# A helical minibinder on a phage tail protein

The binder covered a surface of strands, loops and a short stretch of helix on a phage tail protein from Bacteroidota. Aromatic and aliphatic side chains lay there among several lysines, offering both nonpolar contact and charge pairing.

Target sequence: MANINITSSECAWAHFEVKLLSKVIKGLKGFSTKKTVESEHIYGAGNEPIDIMKGNTKYEGNIKLLGFEADALNRAAQIAGYDDITEVPHELIVITISYKKKAGEKINTIVTSGVQFTEDGFEMEQGAKNREVTLPYIAMSRRMI

Starting binder, 72 residues: SDERYALMSDEEFDRLLNDPNITIEDLVNIGYILFDLLFEAERKGDKRMERRIERRLDKVYDAIDRKEEEEQ

All structures and outcomes described here were predicted by a model, and none was measured. Each step made one or more swaps in the parent, the best binder up to that point, which met the target through its third and fourth helices.

## Around target W13

The first step was E54W in helix 4, under which predicted affinity went down. Binder E54 had formed a salt bridge with target K100, lain against target W13 and A103, and made a backbone hydrogen bond to that tryptophan. The variant could not be placed reliably, but the loss of the charge pair was a plausible cause.

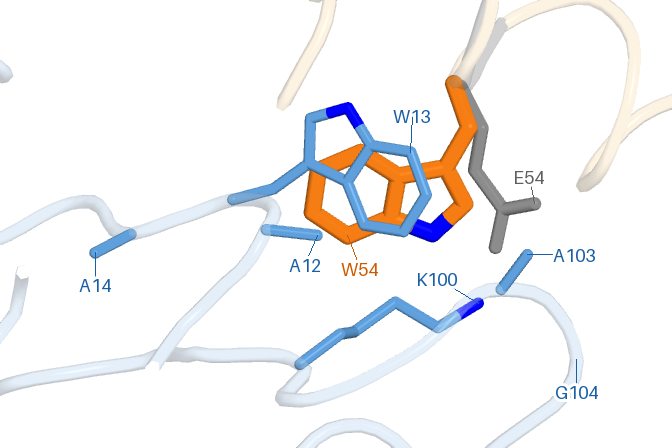
E54W laid onto the parent's pose, with the old side chain gray, the new one orange and target residues, including W13, K100 and A103, blue. These views use one predicted model apiece and draw its polar contacts as dashes; the description keeps to bonds found in a majority of the models.

Grafting Y32D in helix 3 and L57M and D58Y in helix 4 onto the parent greatly loosened its modelled grip. Binder Y32 had covered target K26, G27 and L28, with hydrogen bonds to target E69 and the K26 backbone. Binder L57 and D58 had both touched target W13, the aspartate also hydrogen-bonding to it. No dependable complex emerged, and the blame could not be divided.

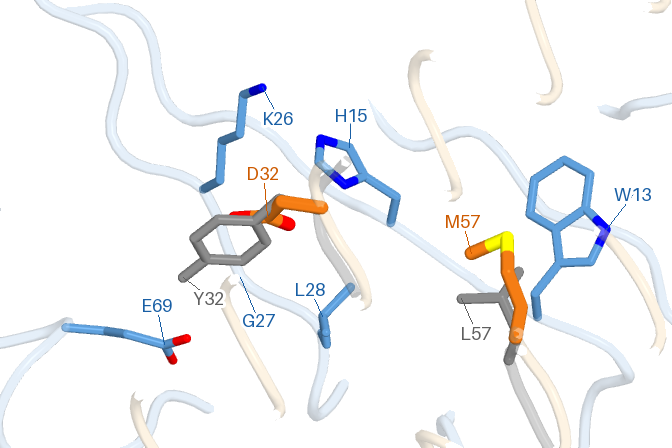
Y32D and L57M near target W13, K26, L28 and E69.

Y61V in helix 4 appeared detrimental to predicted binding. The tyrosine had rested on target W13 and hydrogen-bonded to the backbone of target A14. Valine may have been too small for the site in this parent, although its placement was too uncertain to tell.

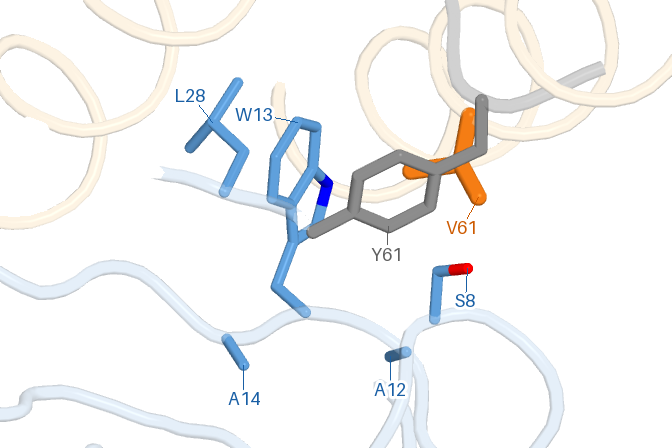
Y61V near target W13, A14 and L28.

With F39W in helix 3 and Y61F and I64W in helix 4, computed binding fell sharply. Binder F39 had leaned on target I107, while binder I64 had only grazed target K29. The swaps added two bulky rings and removed the hydroxyl at position 61, but no trustworthy structure showed which change mattered.

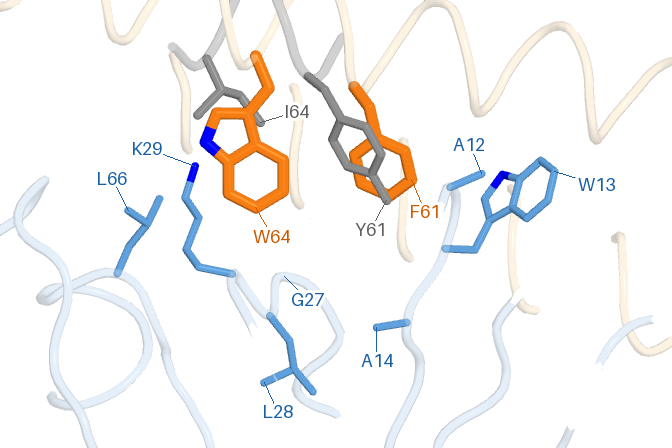
Y61F and I64W near target W13, A14, K29 and L66.

## The loops bearing target I107 and K29

F39I alone improved on the parent in predicted affinity and was carried forward. Isoleucine met target I107 as phenylalanine had, suggesting that a compact aliphatic group was enough there. Elsewhere, binder E68 came near the like-charged target E132, so the contacts did not readily explain the gain.

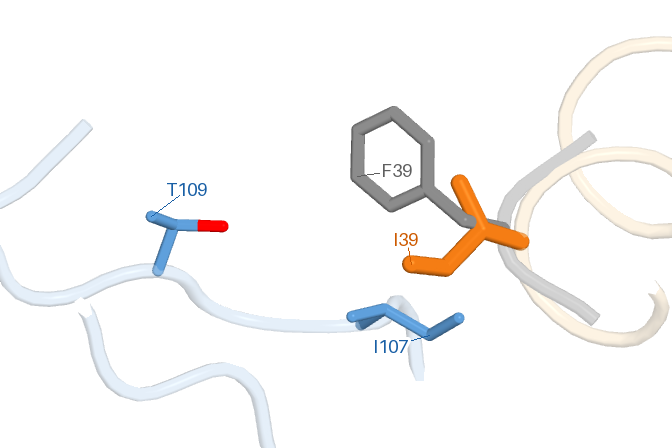
F39I beside target I107 and T109.

Under I64A, expected affinity held about steady, and the parent was retained. Alanine gave up the faint touch on target K29, and binder E68 no longer sat near target E132. Position 64 seemed to contribute little in this parent.

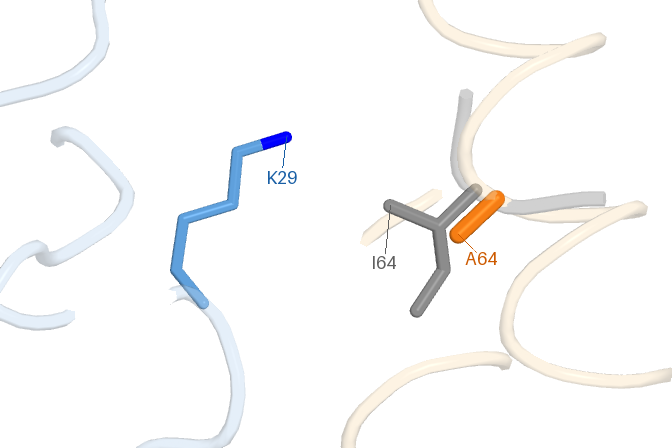
I64A beside target K29.

## The strands and their edges

Introducing Y32K loosened the parent's modelled grip. Lysine formed a salt bridge with target E17 and lay along target H15 and K26, while binder E68 gained contact with target L66. However, the tyrosine's hydrogen bonds and its cover of target G27 and L28 were gone. A new charge pair apparently could not replace a flat ring with a polar tip.

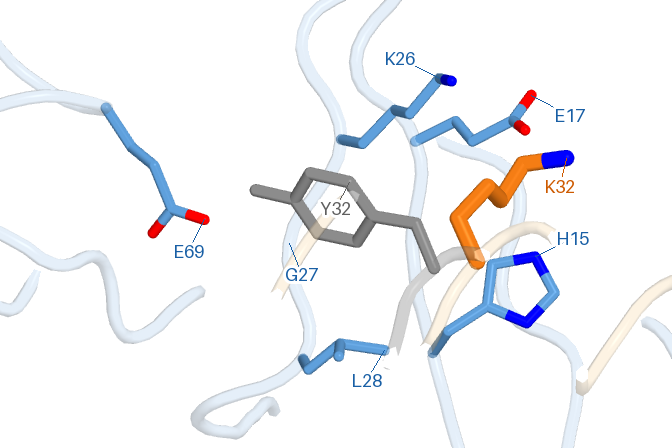
Y32K among target H15, E17, K26, L28 and E69.

E54L appeared strongly detrimental to predicted binding, and the variant found no reliable seat on the target. Leucine is close to glutamate in size but, like tryptophan, cannot form a salt bridge with target K100. Together the two swaps pointed to a need for the carboxylate.

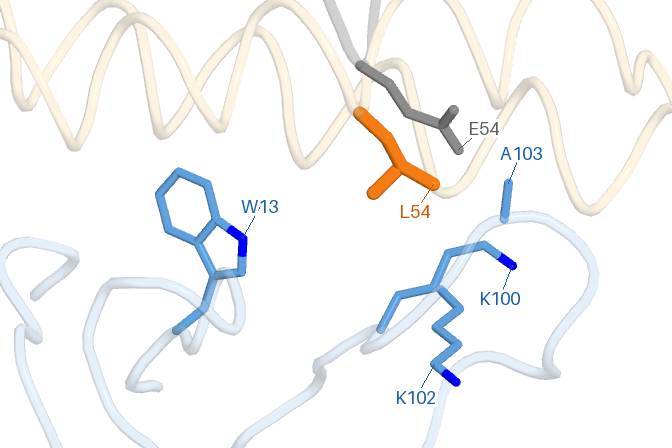
E54L near target W13, K100 and A103.

With E11K in helix 2 and V28A and F35W in helix 3, computed binding went up, and all three swaps entered the parent. Binder position 11 made no lasting target contact in either form, and position 28 stayed against target F68. Binder W35 kept the phenylalanine's contacts with target W13, A14, H15 and S98, extended them to Y99 and I107, and hydrogen-bonded to the A14 backbone. Binder I24, E54 and Y61 also picked up target L66, A103 and L28, respectively. The larger ring, with its NH donor, was the likeliest contributor, although this step did not isolate it.

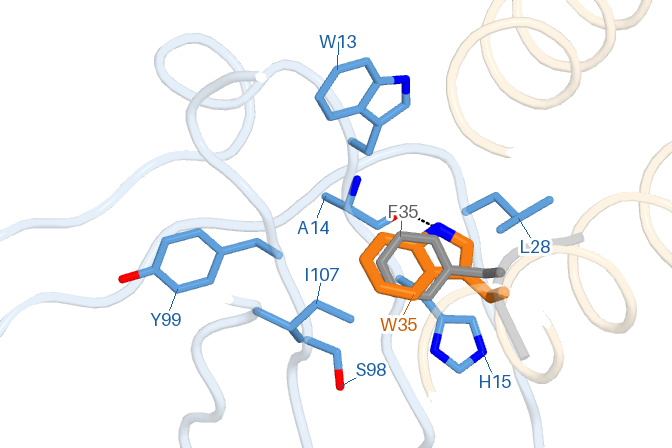
F35W among target W13, A14, H15, S98, Y99 and I107.

I64L brought no clear departure from the parent's predicted affinity and was not kept. The isoleucine by now rested on target L66, whereas leucine only brushed target L28 and L66. Snug contact there seemed dispensable.

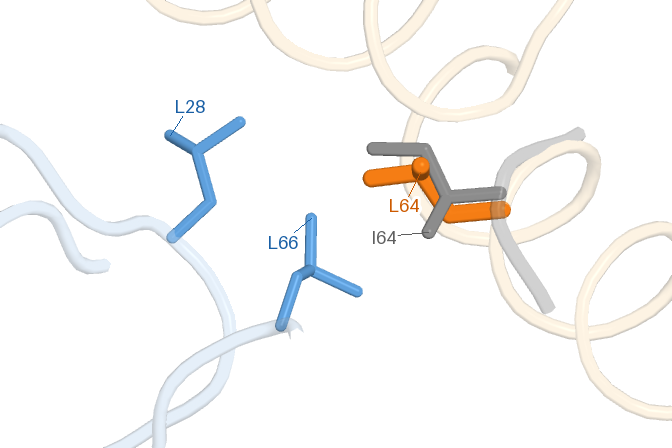
I64L beside target L28 and L66.

Under W35A, expected affinity dropped steeply, and no credible complex was obtained. A methyl group could neither span the surface from target W13 to I107 nor donate the indole's hydrogen bond. This supported reading binder W35 as an anchor.

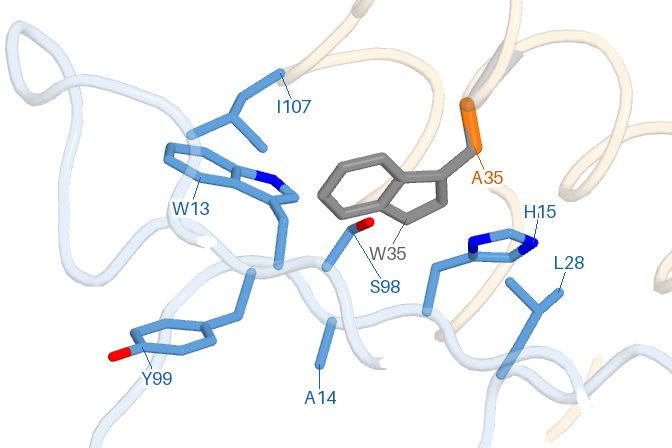
W35A laid onto the parent's pose, near target W13, A14, H15, Y99 and I107.

Grafting E42K in helix 3 onto the parent, along with L57N and Y61W, greatly weakened its modelled hold. Binder E42 had lain against target K106 and I107 and hydrogen-bonded to the latter's backbone. A positive charge beside target K106, a polar group against target W13 or extra bulk at binder position 61 could each have been responsible. The variant's arrangement remained unresolved.

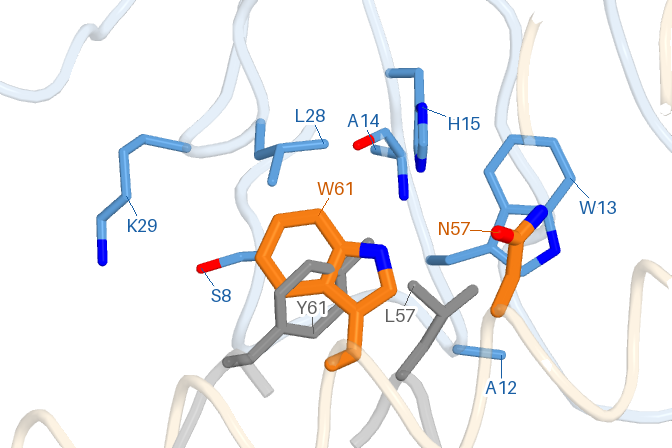
Y61W and L57N near target W13, A14, H15 and L28.

## The patch at target L66 and F68

E25L in helix 3 appeared inconsequential for predicted binding and was left behind. Both side chains touched target F68, and making that contact more hydrophobic offered no evident advantage.

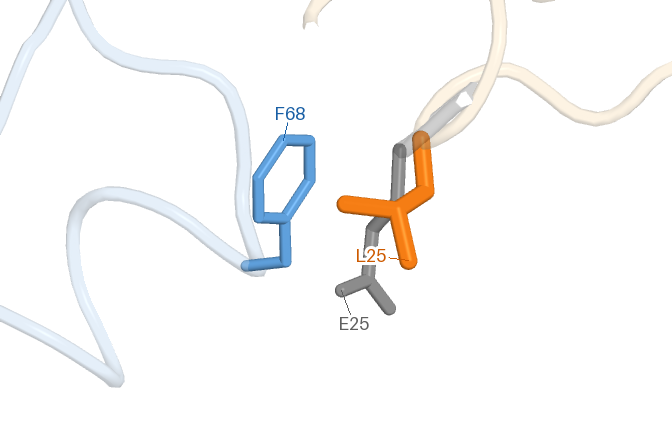
E25L beside target F68.

With I64W alone, computed binding went down. Tryptophan reached target L28 and K29 as well as L66, and binder W35 also gained contact with target L28. However, binder Y61 lost its own contact with that leucine, and binder D65 lost its salt bridge to target K29. The large ring seemed to crowd out its neighbours' interactions.

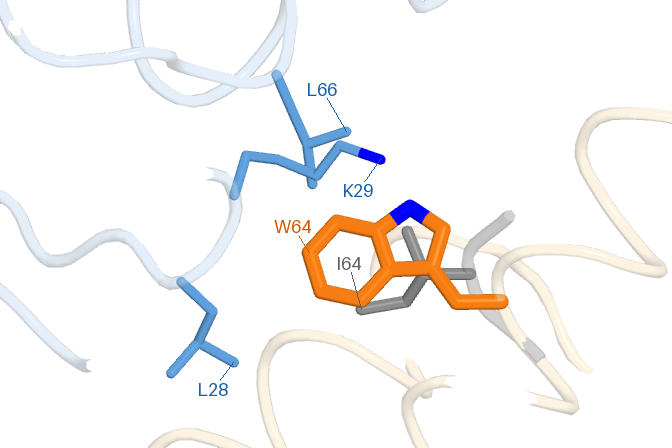
I64W beside target L28, K29 and L66.

## The binder's periphery and the surface near target L28

R52K in helix 4 left predicted affinity about level with the parent's and was not adopted. Neither residue engaged the target steadily, and the positive charge was conserved.

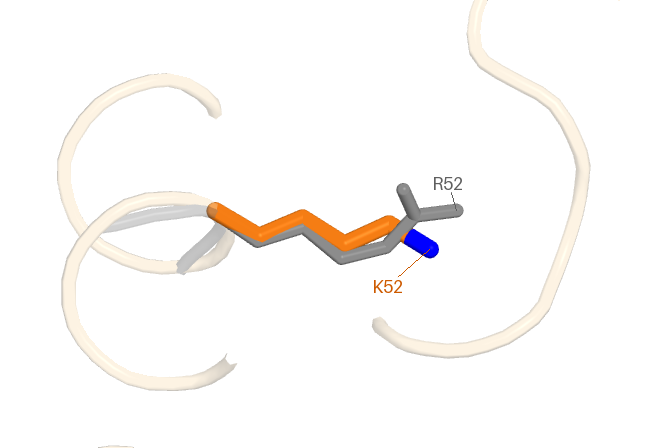
R52K, with no target residue close enough to be drawn.

Under N29R and Y32H in helix 3 and I53L in helix 4, expected affinity declined. Binder positions 29 and 53 had no stable target contact before or after. Histidine still covered target K26, G27 and L28 but lacked the tyrosine's hydrogen bonds. That loss echoed Y32K and was a reasonable explanation, though the other swaps could not be excluded.

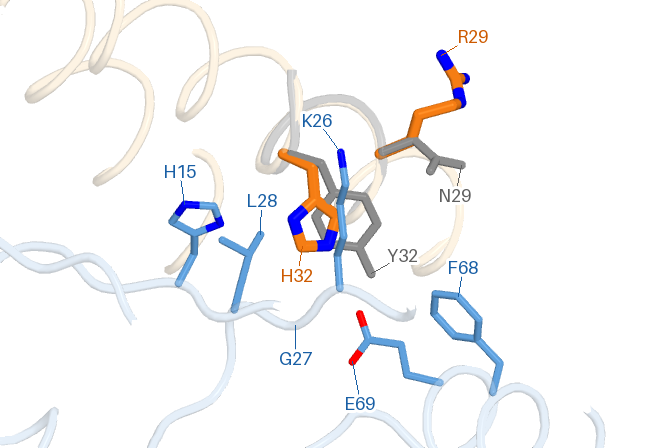
Y32H and N29R near target K26, G27, L28, F68 and E69.

Placing Y61I on the parent improved its modelled grip, and the swap was kept. Isoleucine gave up the contact with target W13 and the hydrogen bond to target A14, and only skimmed target L28, so the contacts did not account for the gain. The similar valine had fared worse earlier, but in a parent that lacked W35 and the other retained swaps. Either that setting or isoleucine's extra carbon might have made the difference.

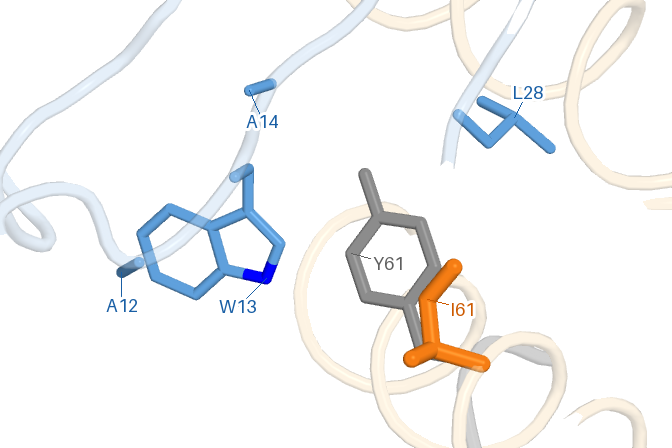
Y61I near target W13, A14 and L28.

## The interface as a whole

The best design of the series carried E11K, V28A, F35W, F39I and Y61I. It ranked far above the start in predicted binding, and its interface was modelled with confidence.

Final sequence: SDERYALMSDKEFDRLLNDPNITIEDLANIGYILWDLLIEAERKGDKRMERRIERRLDKVIDAIDRKEEEEQ

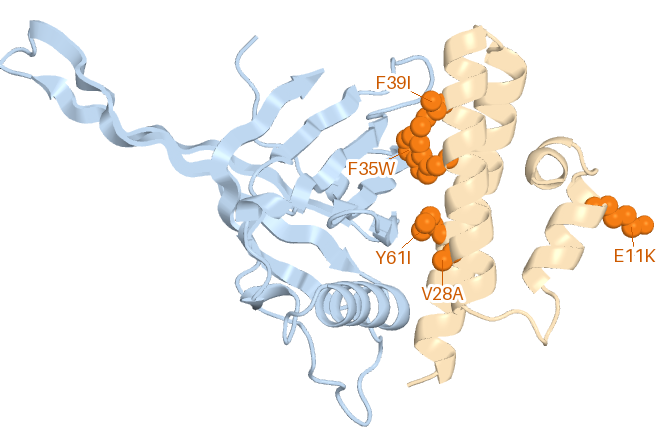
The whole final complex, with the target pale blue, the binder pale orange and side chains that differ from the start as orange spheres.

The predictions favored three binder side chains most clearly. These were tryptophan at 35, spanning target W13 to I107 and bonding to the A14 backbone; tyrosine at 32, bonding to target K26 and E69; and glutamate at 54, paired with target K100. Isoleucine was preferred to the original aromatics at 39 and, in the last parent, at 61. The best design also kept binder L57 and D58 on target W13, E42 beside target K106, and D36, E50, D65 and E68 paired with target lysines, although none of these was tested singly.

Binder positions 25, 52 and 64 tolerated modest changes. The predictions argued against a nonpolar residue at 54, a very small one at 35, loss of the tyrosine at 32, and a bulky ring at 64.